A binding site built largely from β-strands poses an awkward chemical problem: greasy side chains lie among charged groups and backbone atoms, and a binder must cover the former while making up for any water it strips from the latter. Here the target is the tail completion protein gp17 from Sphingomonadaceae, and the binder is a helical minibinder of 75 residues. All interfaces below are computer models, and the effects on binding are predicted from them rather than measured.

Target sequence: MSKAKAMVEQVAFRELAAAISGATVYQDAPANAAGDLVIIGDLKSASLGGKDQSADRRVGLQIVSLAVAEERAPLLALMDQIEEALDGQSFELEGWTIAFGFQDDDAVLNEDGASYSGISSFTALALAP

Starting binder: PSPAMRRRIDFVKEAFRRIGPDEPPAVVERFDELVELAFGGDDDALAELEAYAAGSSAIVQFVVEFLGLMVRRAR

Predicted complex (target, then binder):
């Protein structure tokens, strides 16, 4: 099994933690997490094909966000930060080279009427050392 | 180019070498040149890369799609 999912997750966490202001970035959010949040969500890995035994992968990544506000604008601003931090960027970690492309996002008002949740989807291309 | 831009350029070149077809050295050198020009804002170079990818494997099309995203975001 390729390490690509783990590397993509770690790179995304590092880069989001460095770039996001006004929200806490988690890989695993604790039950008592409060305020605005950004959480590394689902990871899905697929072979790039072509060459035998390649560890290179395409990795689907979702980022979940939460903004505590009665208006939509704070969540949209948070989602803009997420997109800007990753989209069209390449990074290195432990000999891996990883680039992200934004796919889509969506935002919804939560049932409490006092917060908004977003899901931002990216495709990553991960090249092994 | 900026450090971030150099990383994008190097990524695309490396991806092509790793997962692209085995091409003659002249084709690889031309690909590298077009990548540099495209990130420098040359829209004709980008169009030539996209045309090359359209006649190539799905893997190369995917790599050039990432190139297009990176170039357009840099603007």
């Amino acid at each position: 099994m390729s390490k690509a999912k783990a590397m993509v997750e770690q790179v995304a966490f590092r880069e989001l933690a460095a770039a996001i202001s006004g929200a806490t970035v988690y890989q695993d959010a604790p039950a008592n997490a409060a305020g605005d949040l950004v959480i590394i969500g689902d990871l899905k890995s697929a072979s790039l094909g072509g060459k035998d035994q390649s560890a290179d992968r395409r990795v689907g990544l979702q980022i979940v966000s939460l903004a505590v506000a009665e208006e939509r604008a704070p969540l949209l601003a948070l989602m803009d930060q997420i997109e800007e931090a990753l989209d069209g960027q390449s990074f290195e970690l432990e000999g891996w080279t990883i680039a992200f492309g934004f796919q889509d996002d969506d935002a919804v008002l939560n049932e409490d009427g006092a917060s908004y949740s977003g899901i931002s989807s990216f495709t990553a291309l991960a090249l092994a050392p | 180019p900026s450090p971030a831009m150099r990383r994008r350029i190097d990524f695309v070149k490396e991806a092509f070498r790793r997962i692209g077809p085995d091409e003659p050295p002249a084709v690889v050198e031309r690909f590298d040149e077009l990548v540099e020009l495209a990130f420098g804002g040359d829209d004709d170079a980008l169009a030539e890369l996209e045309a090359y990818a359209a006649g190539s494997s799905a893997i190369v099309q995917f790599v050039v799609e990432f190139l297009g995203l990176m170039v357009r975001r840099a603007r």

Each trial makes substitutions in the template, meaning the best binder so far. The first template is the starting design, which cannot be placed reliably on the target.

Trial 1, R18→L in helix 1 with R73→L in helix 4, is computed to be unfavorable. Two positive side chains become hydrophobic, but neither version has a dependable binding mode, so contacts cannot explain the result.

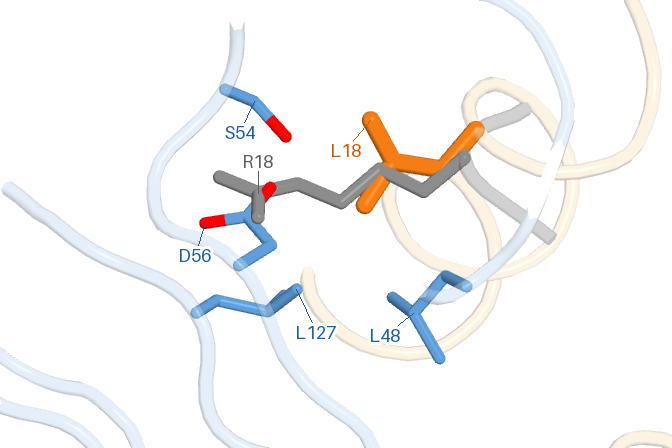
R18→L near target L48, S54, D56 and L127, with the old binder laid onto the new pose, the old side chain gray, the new one orange and target residues blue. Here and below, any dashes link polar atoms that lie close in one sampled model; the discussion ignores those that don't recur across predictions.

Trial 2 combines R8→F and F66→I, and is also computed to be unfavorable. Helix 1 gains an aromatic ring and helix 4 loses one, while the binder's placement stays uncertain.

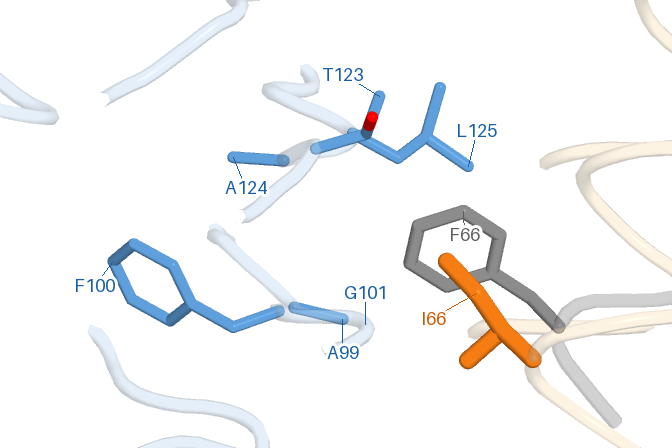
F66→I beside target A99 to G101 and T123 to L125.

In trial 3, A15→L, R18→N and M70→L together come out unfavorable in the calculation. Again there is no trustworthy interface to interpret, and the starting design remains the template.

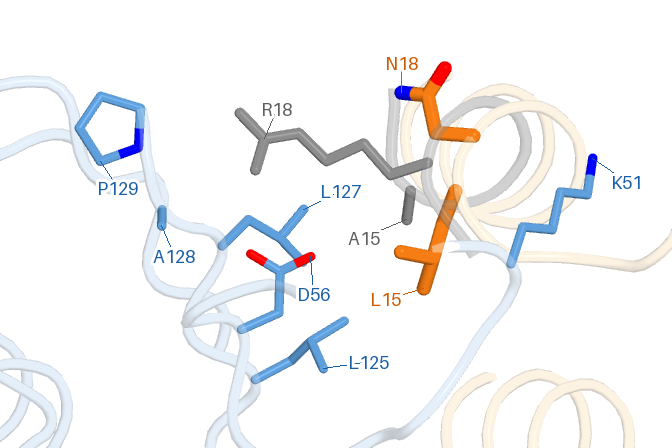
R18→N and A15→L with target K51, D56, L125 and L127.

Trial 4 makes F66→M and L69→H, a pair computed to be strongly favorable. The binder now has a well-defined pose. Its M66 lies against target A99, F100, G101 and A124, while its H69 rests on G101 and F102 and hydrogen-bonds to D87. Flexible methionine may fit the strand surface better than a rigid ring, and histidine offers a polar group that leucine lacks, but their contributions cannot be separated here. Both enter the template.

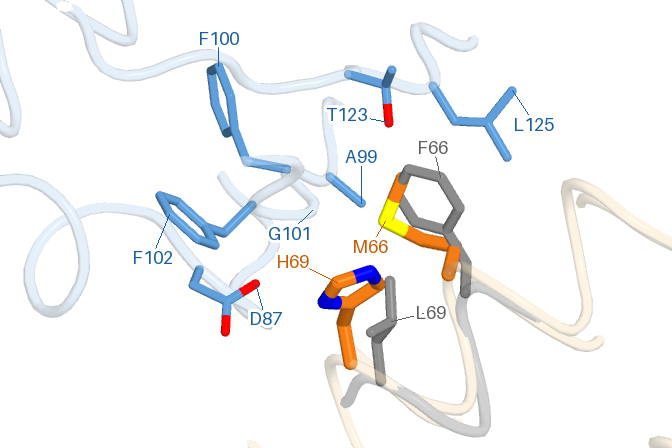
F66→M and L69→H facing target D87 and A99 to F102.

Trial 5, I19→V in helix 1, is computed to be favorable and is carried forward. Isoleucine touches target L48, D56 and L125, whereas valine keeps only L48. One possible reading is that the shorter side chain avoids crowding the charged D56 with hydrocarbon.

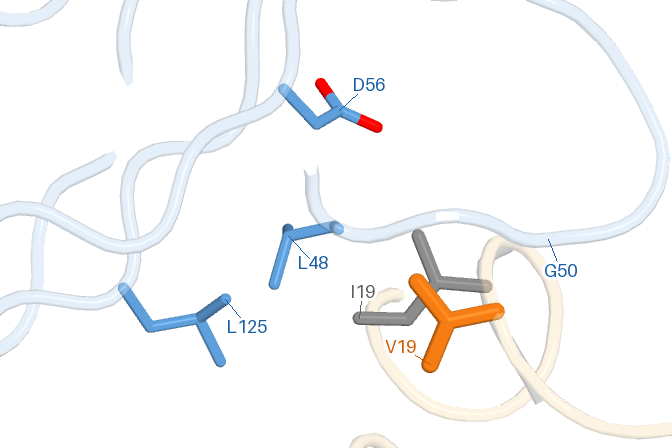
I19→V among target L48, G50, D56 and L125.

For M66→W, trial 6, the computed effect is strongly unfavorable. Methionine fits against target A99 to G101 and A124, but with tryptophan the binder no longer docks convincingly. The bulky indole probably cannot fit where helix and strands approach so closely.

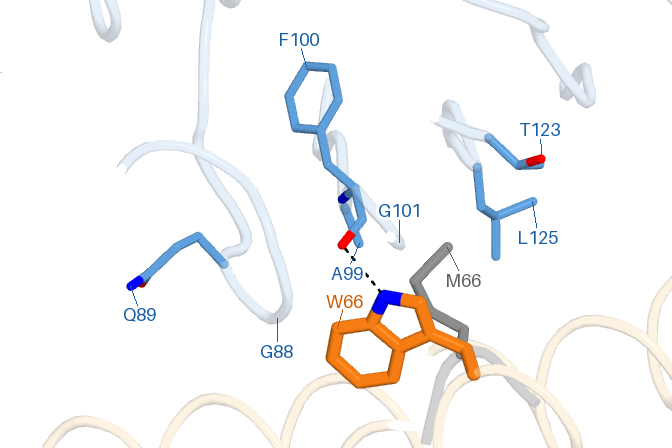
M66→W near target G88, Q89, A99 to G101 and L125.

Trial 7 tests R73→I, which is computed to be strongly unfavorable. The binder's arginine forms a salt bridge with target E84, hydrogen-bonds to the backbone of E84 and D87, and lies along G88 and Q89. Isoleucine merely touches D87 and G88, and binder F62 also loses target L48. The missing polar bonds are the likeliest cost.

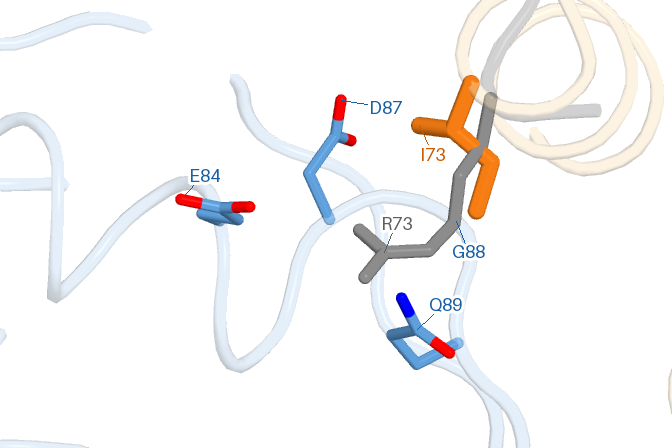
R73→I beside target E84, D87, G88 and Q89.

F11→I and H69→E, paired in trial 8, are computed to be strongly unfavorable. In the template, F11 covers target T97, I98, A99, L125 and L127, and H69 bonds to target D87. The variant has no reliable pose. Repulsion between glutamate and D87 is plausible, as is a poorer fit for isoleucine, and either could be responsible.

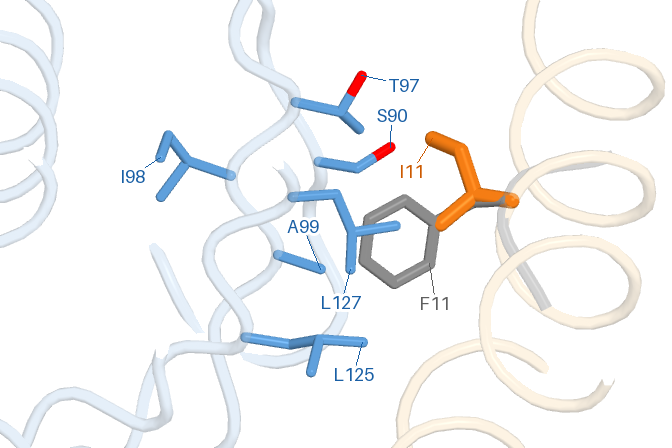
F11→I with target S90, T97 to A99, L125 and L127.

Trial 9 reverses a charge with R73→E, and the prediction is strongly unfavorable. Glutamate still meets target G88 and Q89, and even hydrogen-bonds to Q89, but arginine's salt bridge and backbone bonds are gone. Together with the isoleucine result, this suggests that the site around target E84 needs a positive hydrogen-bond donor.

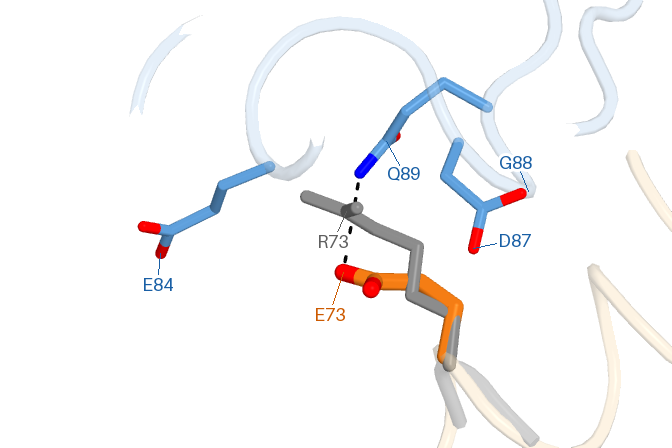
R73→E beside target E84, D87, G88 and Q89.

In trial 10, I59→D in helix 4 is computed to be strongly favorable. Aspartate keeps isoleucine's contact with target L48 and adds a hydrogen bond to the backbone of G49, which may anchor the helix to that loop. Elsewhere, binder F62 gains target A124 and binder M66 gains target L125. D59 joins the template.

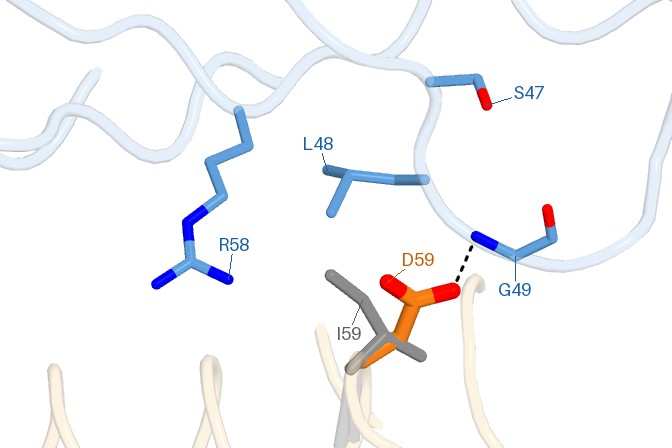
I59→D next to target S47, L48, G49 and R58.

Trial 11, R17→M with M66→A, is computed to be unfavorable. Binder R17 only grazes target K51, and its replacement finds no lasting partner. Alanine at 66 gives up methionine's broad contact with the strands and just brushes target L125. That looks like the larger loss, although the trial does not isolate it.

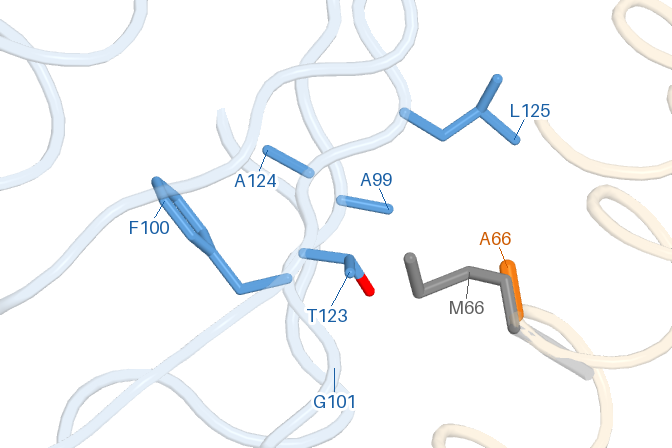
M66→A opposite target A99 to G101 and T123 to L125.

Trial 12 brings together R8→L, D59→Y and H69→N, with a strongly unfavorable computed result. Binder L8 contacts target S90. Tyrosine lies on target L48 and G49 without aspartate's backbone bond, and asparagine keeps the bond to D87 but leaves G101 and F102. Binder A15 and F62 lose contacts too, so the penalty may have several sources.

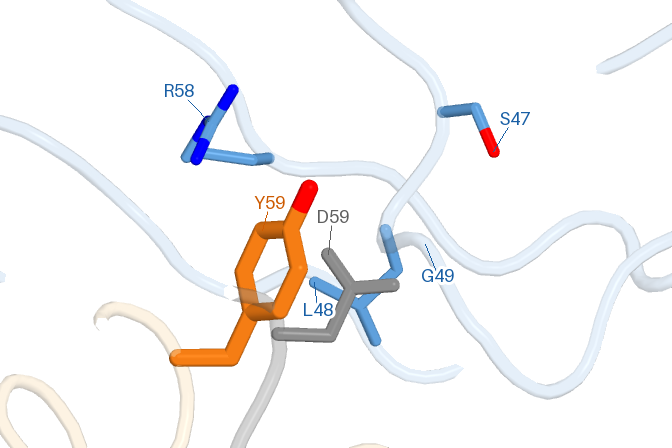
D59→Y next to target S47, L48, G49 and R58.

H69→R, alone in trial 13, is computed to be unfavorable. The local contacts do not explain this: arginine stays on target G101 and F102, forms a salt bridge with D87 and bonds to the F102 backbone. However, binder A15 loses target L127, and binder F62 loses L48 and A124. Accommodating the longer side chain may shift the rest of the binder.

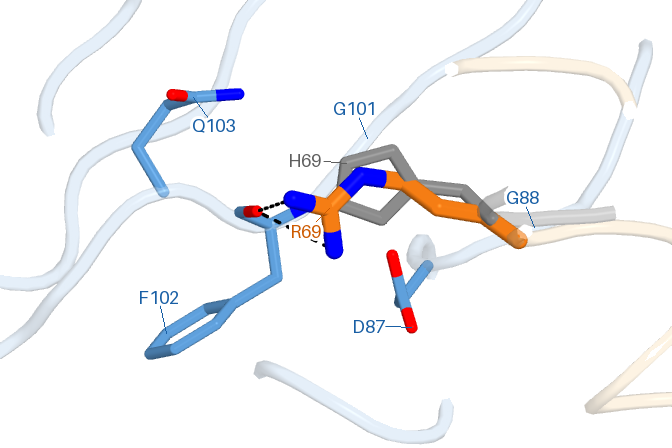
H69→R with target D87, G88 and G101 to Q103.

For trial 14, R18→H plus M70→L, the calculation is strongly unfavorable. Binder R18 makes a salt bridge with target D56, lies against L127 and reaches the backbone of A128. Histidine contacts only D56, with a hydrogen bond. Leucine at 70 keeps target G88 and adds Q89, so the shorter reach at 18 is the more obvious suspect, though unproven.

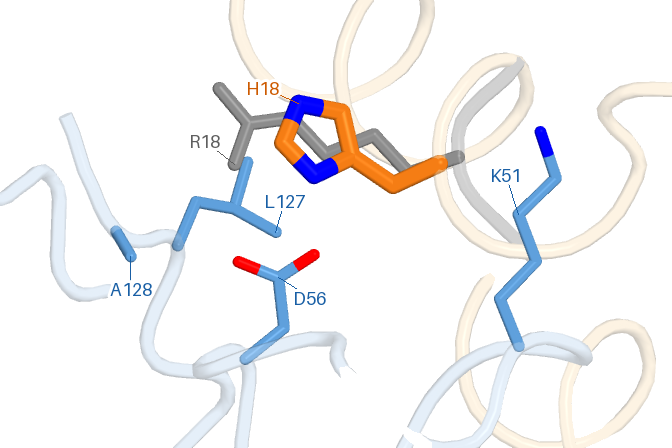
R18→H among target K51, D56, L127 and A128.

Trial 15, F11→L with H69→F, is computed to be roughly neutral, and the template stays as it is. Leucine retains target T97, L125 and L127 but loses I98 and A99. Phenylalanine covers target G101 and F102 without bonding to D87. Unless the two substitutions offset each other, that hydrogen bond seems dispensable when a ring occupies position 69.

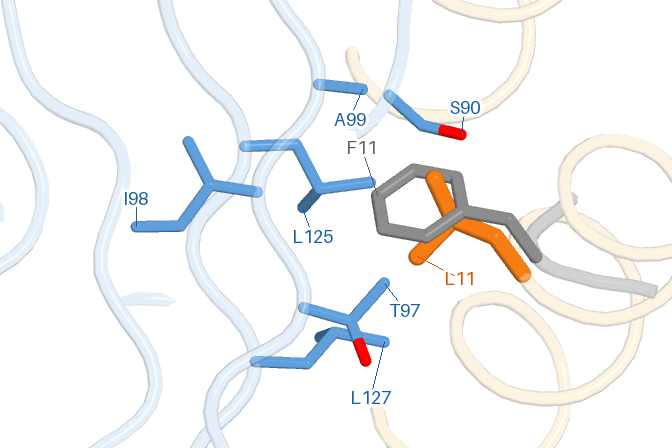
F11→L with target S90, T97 to A99, L125 and L127.

Trial 16 combines R8→N, A58→E and F62→A, and is computed to be favorable. Where binder R8 only skims the surface, asparagine hydrogen-bonds to the backbone of target G88 and S90 and to the S90 side chain. Binder position 58, previously without a steady partner, now lightly touches target R58. Alanine at 62 surrenders most of the ring's contact with target L48, R58 and T123 to L125, while binder D59 gains a salt bridge with target R58. Removing the ring may make room for that pairing, but credit belongs to the set, and all three substitutions are kept.

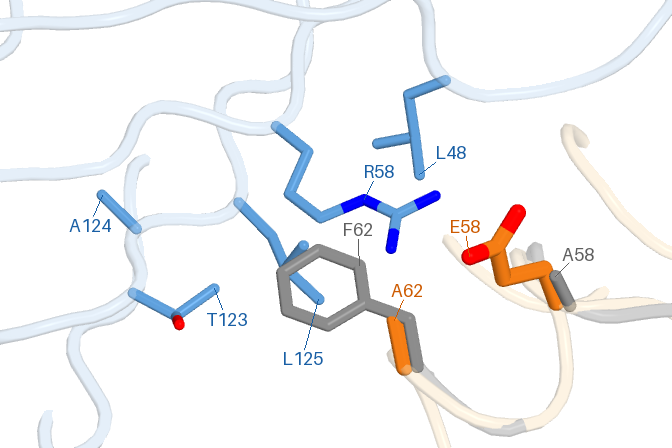
F62→A and A58→E near target L48, R58 and T123 to L125.

The best design overall carries R8→N, I19→V, A58→E, I59→D, F62→A, F66→M and L69→H. Its interface is modelled with confidence, and the combined change is computed to be strongly favorable against the start.

Final binder: PSPAMRRNIDFVKEAFRRVGPDEPPAVVERFDELVELAFGGDDDALAELEAYAAGSSEDVQAVVEMLGHMVRRAR

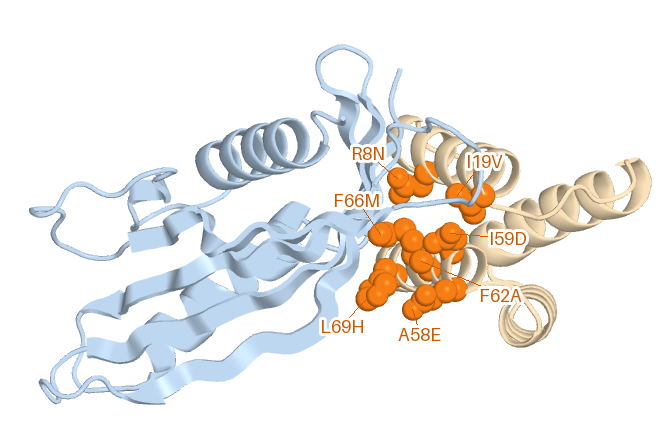
The whole final complex, with the target pale blue, the binder pale orange and side chains that differ from the start as orange spheres.

The predictions favor a binder that lays helices 1 and 4 across the target's strands, with a hydrophobic center and polar anchors around it. In the center, they favor methionine at binder position 66 against target A99 to G101, and a sizeable hydrophobic residue at 11 against T97, L125 and L127. Position 69 appears to suit a flat ring over target G101 and F102, and position 19 does better with valine than isoleucine beside target L48.

Around that center, the best-supported anchors are arginine at 73, for target E84 and the nearby backbone, and aspartate at 59, for the target G49 backbone. Arginine at 18, facing target D56 and A128, and asparagine at 8, facing target G88 and S90, are supported only by combined substitutions, as is alanine at 62.

The models argue against tryptophan at 66, arginine at 69, and isoleucine or glutamate at 73. Less directly, they also discourage alanine at 66, an acid at 69 and shorter side chains at 18. Extra contact alone is a poor guide here, since predicted binding can improve when a side chain shrinks and decline even when one gains a salt bridge.